# Side-chain requirements of a minibinder for a peptidase A2 domain

A valine in a loop of the target lies at the centre of the site, where both a strand and a helix of the starting 69-residue minibinder meet it. The target is a peptidase A2 domain-containing protein from Chloroflexota. All structures and binding effects described here are computed predictions rather than measurements.

Target sequence: MSEAYSRSARPAMPALHVRLYSSDTERSTESLPALVDTGADATIVPIRRLLEIGAEETAPGWLRGITGERLPVALYFIDIRLDHLAIPGVRVIASVTEEFILLGRDVLNKLPLLLDGPQQQTEVLDDVTANRLRARREP

Starting binder: MKLTFEEYERELRKEFKKLFKKYPSVKGTIYIIRETFPVYPDLKSDDKEDAKKFLLELHDIILEVKKKQ

Co-folded model of the target and the binder:
Amino acid sequence: MSEAYSRSARPAMPALHVRLYSSDTERSTESLPALVDTGADATIVPIRRLLEIGAEETAPGWLRGITGERLPVALYFIDIRLDHLAIPGVRVIASVTEEFILLGRDVLNKLPLLLDGPQQQTEVLDDVTANRLRARREP
Amino acid sequence: MKLTFEEYERELRKEFKKLFKKYPSVKGTIYIIRETFPVYPDLKSDDKEDAKKFLLELHDIILEVKKKQ
């Protein structure tokens, strides 16, 4: 199923809908828009959503700032769910700045994604389609 | 009509002081980064409910001040 890019950014960014789930509390969010950011190492989640599902903070982590300084970050352990696919045990960075979920490569590298820029559609490919495309890369 | 980084930081620091007074169990430092203005709290508290409330209010404050940019 394809999803339209988000126009919350200019130029528009690829986007998906996800649910956030905590196995500790067995609570989930509703379906939420998430921006696809292949430039990001890690997934960033607004703190409100992590607290809503009662996700537990893990040991702190660190980000490297633009000037090279290390900044402490709070990490939370959650599952990220799409329609019929789940990515368990993601250590996400809590944000008090961002309004939107930013999906980084920790999540994106586990998804067969199609980014159709001219149509501004993002799609998580099913196994049949993904395998067909992989076969085409080799003679 | 738009805030400079210095005005933005000054306004946030006023609100942070109020927030620390409201939740005396919450201690720590809040980092503000000049370039894209992200905010990184480094907090400690022995009262988990106060820490949760602090973080929720902190996020609301930051979003409200960002609207002035």
């Amino acid at each position: 199923m394809s999803e339209a890019y988000s126009r919350s950014a200019r130029p528009a960014m690829p986007a998906l809908h996800v649910r956030l789930y905590s196995s500790d509390t067995e609570r989930s969010t509703e379906s939420l828009p998430a921006l696809v950011d292949t430039g990001a190492d890690a997934t960033i989640v607004p703190i409100r959503r992590l607290l809503e599902i009662g996700a537990e903070e893990t040991a702190p982590g660190w980000l490297r700032g633009i000037t090279g300084e290390r900044l402490p970050v709070a990490l939370y352990f959650i599952d990220i769910r799409l329609d019929h696919l789940a990515i368990p045990g993601v250590r996400v960075i809590a944000s008090v700045t961002e309004e939107f979920i930013l999906l980084g490569r920790d999540v994106l590298n586990k998804l067969p994604l199609l980014l159709d820029g001219p149509q501004q559609q993002t799609e998580v490919l099913d196994d049949v389609t993904a395998n067909r495309l992989r076969a085409r890369r080799e003679p | 009509m738009k805030l400079t980084f210095e005005e933005y930081e000054r306004e946030l620091r006023k609100e942070f002081k109020k927030l620390f007074k409201k939740y005396p169990s919450v201690k720590g430092t809040i980092y503000i980064i000049r370039e894209t203005f992200p905010v990184y709290p480094d907090l400690k508290s022995d009262d988990k409910e106060d820490a949760k409330k602090f973080l929720l209010e902190l996020h609301d404050i930051i979003l409200e001040v960002k609207k002035k940019q």

Mutations always refer to the binder. Each mutant is compared with the parent, the best design up to that point.

## 1. I33E+I62V

I33, on the binder's first strand, rests against target L71, while I62, on its second helix, contacts target V96. The mutant is predicted to boost binding greatly and becomes the parent. E33 hydrogen-bonds to the backbone of target I66, and V62 meets target T97. The new bond may outweigh repulsion from nearby target E69, although neither mutation is tested alone.

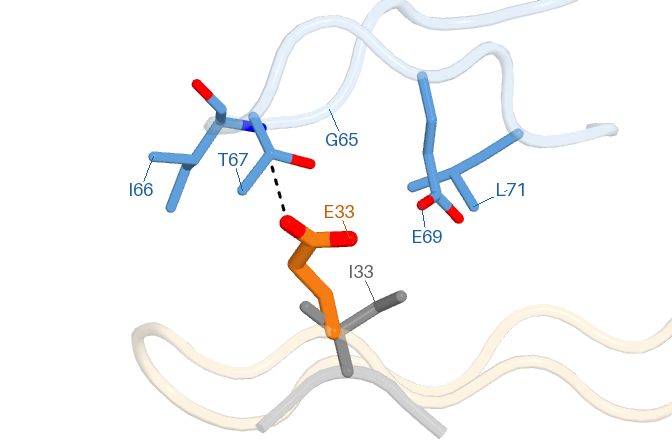
I33E beside target I66, E69 and L71, with the old side chain gray, the new one orange and target residues blue. Dashes in these pictures mark polar contacts in a single prediction; the text goes by what most predictions agree on, which may be fewer bonds.

## 2. P38V+A51K

P38, on the second strand, grazes target T97, and helical A51 has no stable partner. This mutant ranks higher, so both mutations are carried forward. V38 remains peripheral, but K51 forms a salt bridge with target E57, a plausible source of the gain. Binder Y31 also acquires a hydrogen bond to target E69.

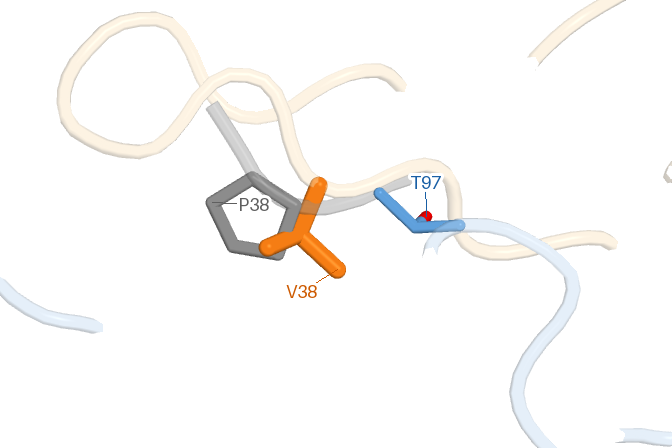
P38V beside target T97.

## 3. E35L+L58F

E35, in a loop, touches target I66 and T67, while helical L58 lies against target V96. The pair is predicted to diminish binding. L35 retains only I66, F58 still meets V96, and binder Y31 loses its hydrogen bond. An aromatic ring may fit beside the valine less well than leucine does.

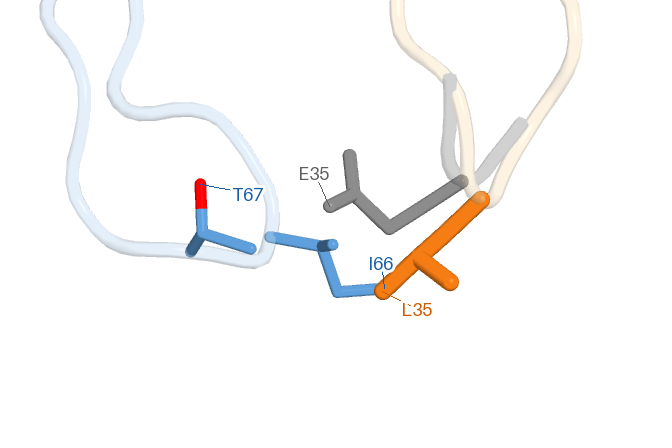
E35L near target I66 and T67.

## 4. D42E+V62F

D42, on the second strand, contacts target P72, and V62 contacts target T97. The mutant ranks far lower. Both replacements keep their partners, but binder K66 and Y31 lose their hydrogen bonds to the target. The bulk of F62 may displace K66, one helical turn away.

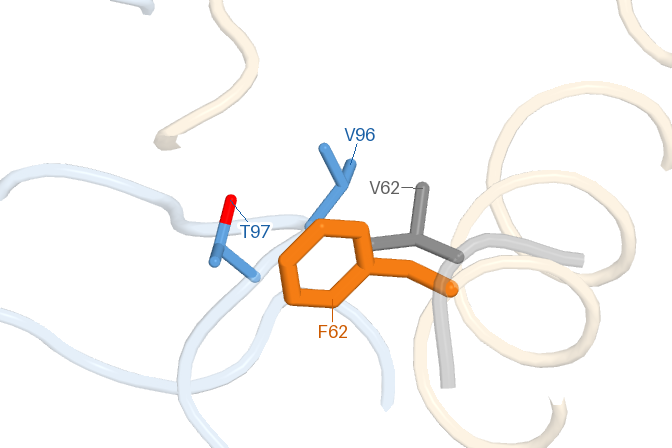
V62F near target V96 and T97.

## 5. V38M+P41L

V38 sits at the edge of target T97, and P41 rests on target V96. Predicted binding diminishes, even though M38 reaches target T97 and E98 and L41 retains V96. Proline's compact ring and restricted backbone may matter more than the added contact.

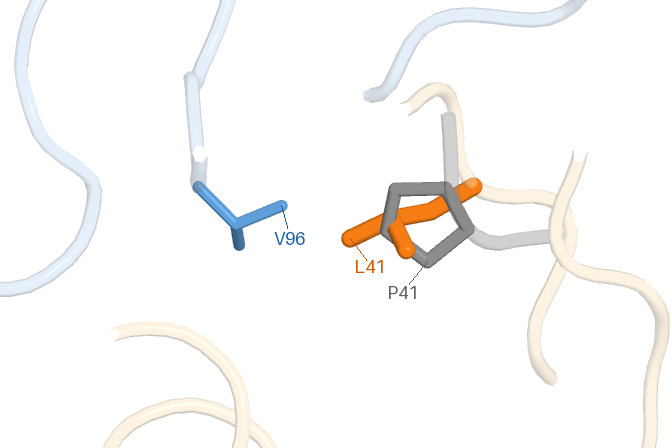
P41L against target V96.

## 6. K52R+H59F

On the second helix, K52 touches target L51, while H59 lies among target P46, I47 and V96 and hydrogen-bonds to the backbone of E98. The ranking is essentially unchanged, and the parent stays. R52 keeps L51, while F59 adds contacts with target R48 and E99 but cannot form the hydrogen bond. Broader packing may compensate for that loss.

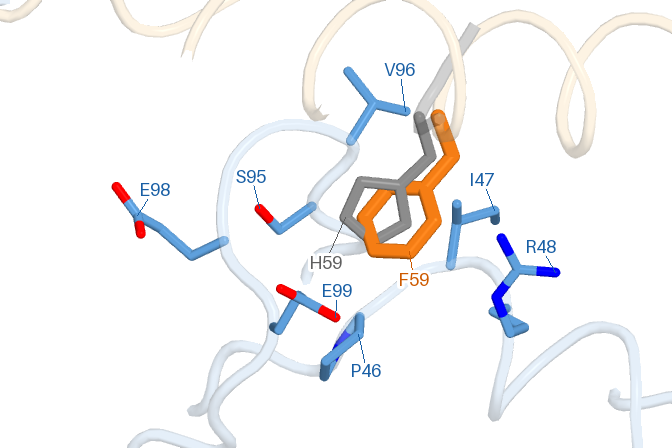
H59F among target P46, I47, R48, V96, E98 and E99.

## 7. P41I+L55M

P41 contacts target V96, and helical L55 contacts target I47. This combination ranks lower. Both new side chains keep the same partners, so the contacts explain little, although the result again fits a preference for proline at position 41.

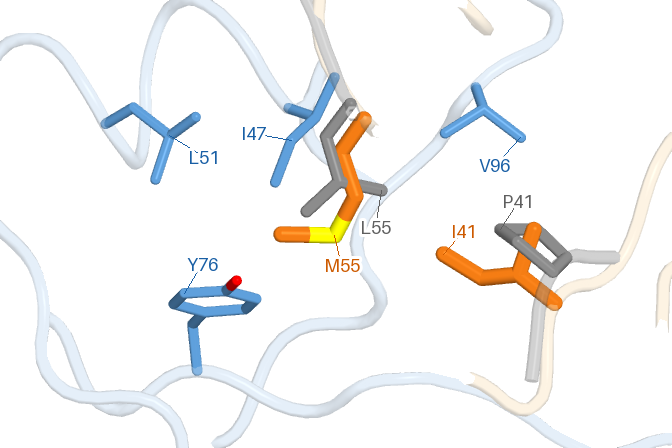
L55M and P41I near target I47 and V96.

## 8. E35L+V38Y

E35 lies against target I66 and T67, and V38 only brushes target T97. Predicted binding stays about level, and the parent is retained. L35 again loses T67, whereas Y38 contacts T97 and hydrogen-bonds to target E98. Either the effects cancel or both positions are tolerant, which would point to L58F as the cost in mutant 3.

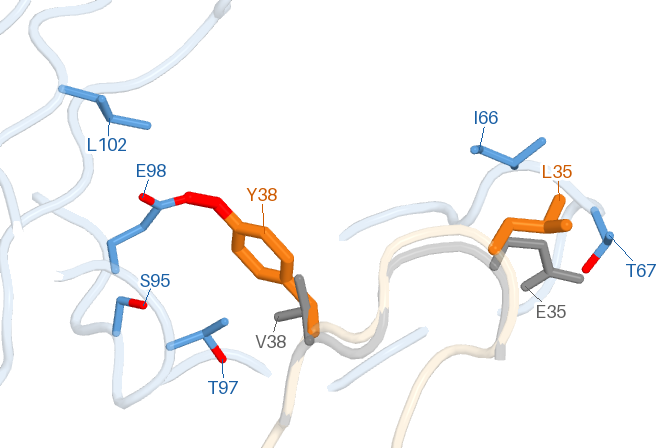
V38Y and E35L near target I66, T67, T97 and E98.

## 9. P41V+H59Y

P41 and H59 both touch target V96, with H59 also meeting P46, I47 and the E98 backbone. The mutant is predicted to diminish binding. V41 retains V96, and Y59 preserves the hydrogen bond while trading target P46 for R48. Since mutant 6 accommodates a similar ring at position 59, losing proline is the likelier cause.

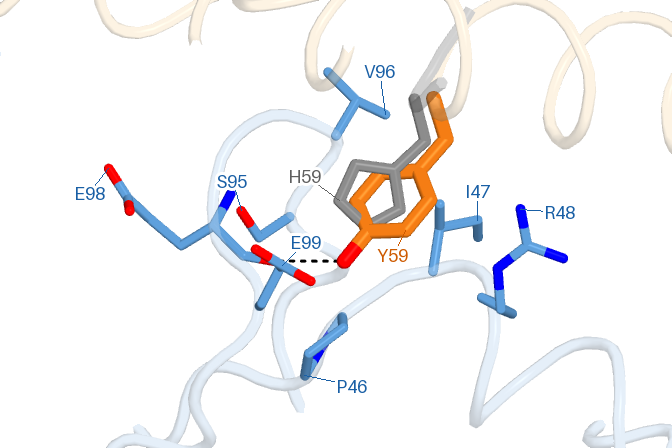
H59Y among target P46, I47, R48, V96 and E98.

## 10. E33S+Y40D

E33 hydrogen-bonds to the backbone of target I66, while Y40, on the second strand, covers target L63, L71 and V73. The design ranks far below the parent. S33 makes no lasting contact, and D40 hardly reaches the patch. Serine is probably too short, and a small charged group is a poor match for hydrophobic surface.

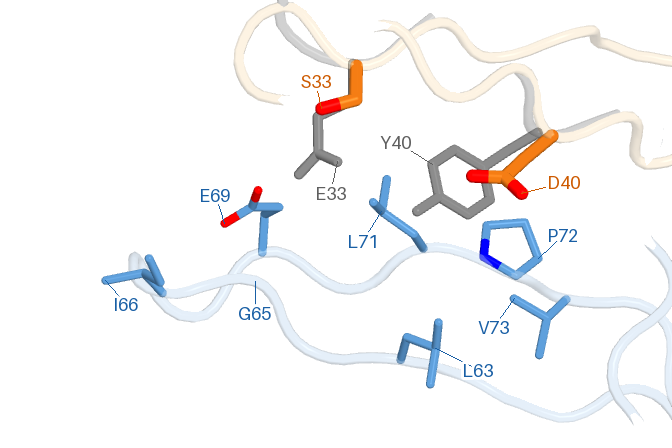
Y40D and E33S near target L63, I66, L71 and V73.

## 11. Y40L+L58Y

Y40 spans target L63, L71 and V73, and L58 adjoins target V96. Predicted binding diminishes sharply. L40 reaches only L71, suggesting that hydrophobicity without the breadth of a ring is insufficient. Y58 still touches V96, but its bulk may add to the penalty.

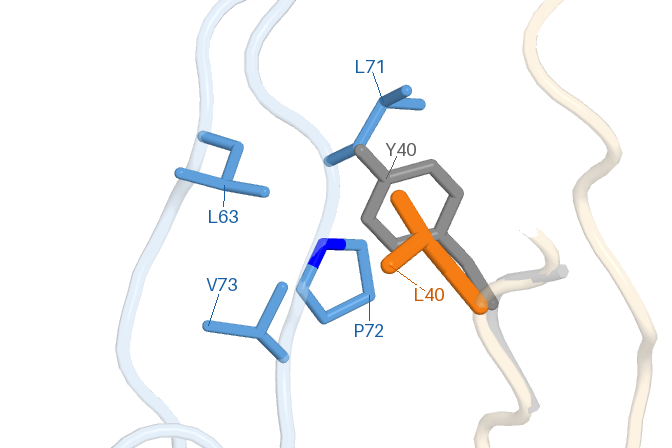
Y40L beside target L63, L71, P72 and V73.

## 12. L55Q+K66E

L55 rests on target I47, and binder K66 hydrogen-bonds to the backbone of target T97. This mutant ranks much lower. Q55 retains I47 and gains a hydrogen bond to target Y76, but E66 loses the backbone bond. Burying an amide may be costly, and glutamate cannot replace lysine as a hydrogen-bond donor.

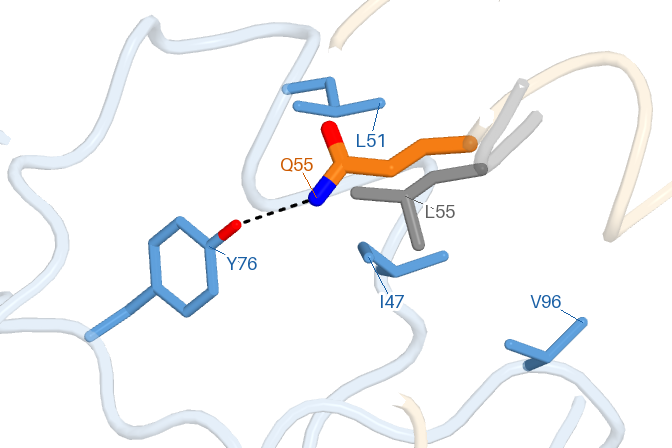
L55Q near target I47, L51, Y76 and V96.

## 13. L55E+H59F

L55 and H59 share target I47, and H59 also bonds to the target's E98 backbone. The mutations are predicted to diminish binding greatly. The modelled complex is too uncertain for contacts to be assigned. Because H59F is tolerated in mutant 6, the likelier cause is the charge of E55 against a hydrophobic surface.

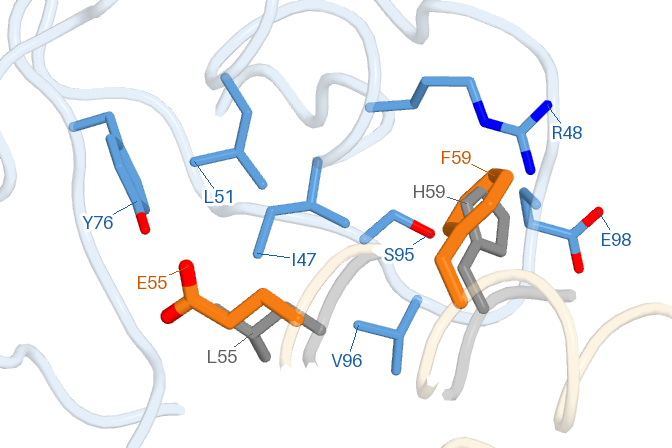
H59F and L55E near target I47, R48, V96 and E98.

## 14. V38I+L58F

V38 skims target T97, and L58 contacts target V96. The result ranks lower. I38 remains marginal and F58 keeps V96, so these contacts reveal no clear defect. However, every mutant with an aromatic residue at position 58 falls below the parent, suggesting limited room.

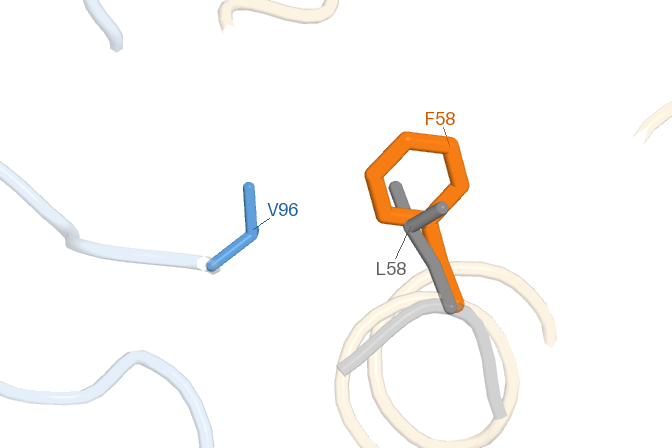
L58F against target V96.

## 15. D42E+L56K

D42 touches target P72, while helical L56 lies against target R48 and L51. Predicted binding is about the same, and the parent stands. E42 keeps P72, and K56 keeps L51, presumably through its aliphatic stem, with a backbone hydrogen bond to R48. This tolerance of D42E implicates V62F in mutant 4.

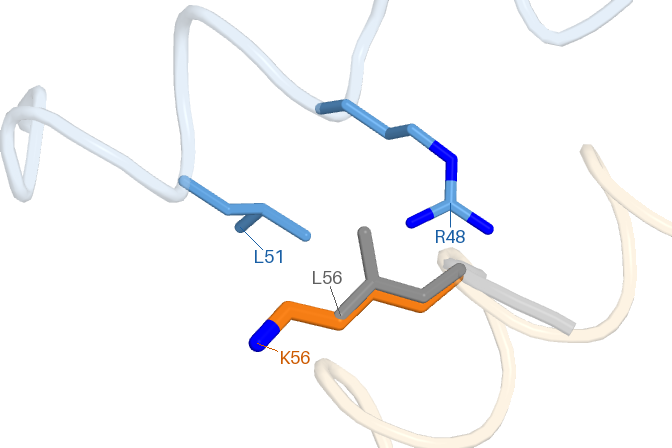
L56K beside target R48 and L51.

## 16. L56W+L63F

L56 contacts target R48 and L51, and binder L63 contacts target E99. The mutant ranks far lower. W56 extends to target E52, F63 moves to target E98, and the binder shifts position. Despite new contacts along its second strand, E33 and Y31 lose their hydrogen bonds. The larger rings may push the binder out of register.

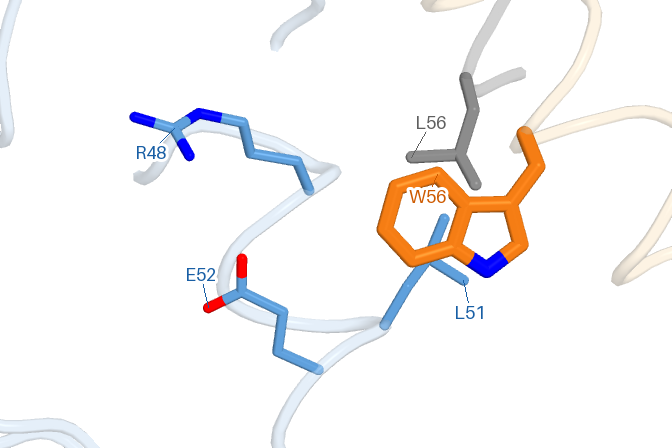
L56W near target R48, L51 and E52.

## What the predictions favor

The best design is mutant 2, which carries I33E+P38V+A51K+I62V and ranks far higher than the start, with a confidently modelled interface.

Final binder: MKLTFEEYERELRKEFKKLFKKYPSVKGTIYIERETFVVYPDLKSDDKEDKKKFLLELHDIVLEVKKKQ

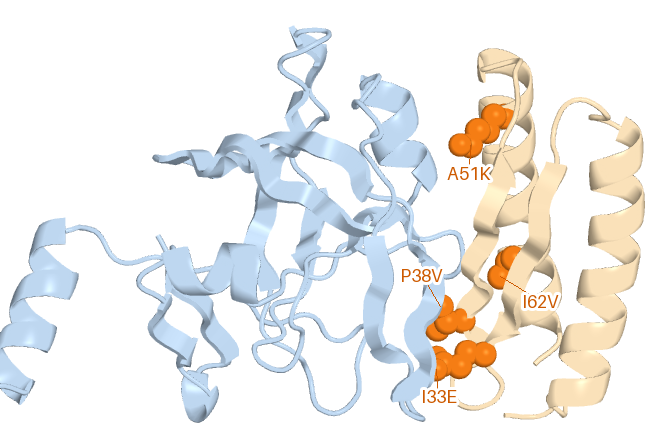
The final complex, with the target pale blue, the binder pale orange and side chains differing from the start shown as orange spheres.

Because the mutations come in pairs, preferences at single positions are inferences. The predictions favor a broad aromatic side chain at binder position 40, covering target L63, L71 and V73. Around target V96 and I47 they favor proline at binder position 41 and leucine at 55 and 58, with histidine or possibly phenylalanine at 59. Position 62 appears to need a small hydrophobic residue beside target T97.

Polar contacts frame this core. Binder E33 and K66 bond to the target backbone at I66 and T97, while binder K51 and the untested D60 pair with target E57 and R48. Binder positions 35, 38, 42 and 52 appear more permissive.

The changes to avoid are a smaller side chain at position 40, replacement of P41, polar or charged residues at 55, glutamate at 66, and aromatic bulk at 58, at 62, or at 56 and 63 together.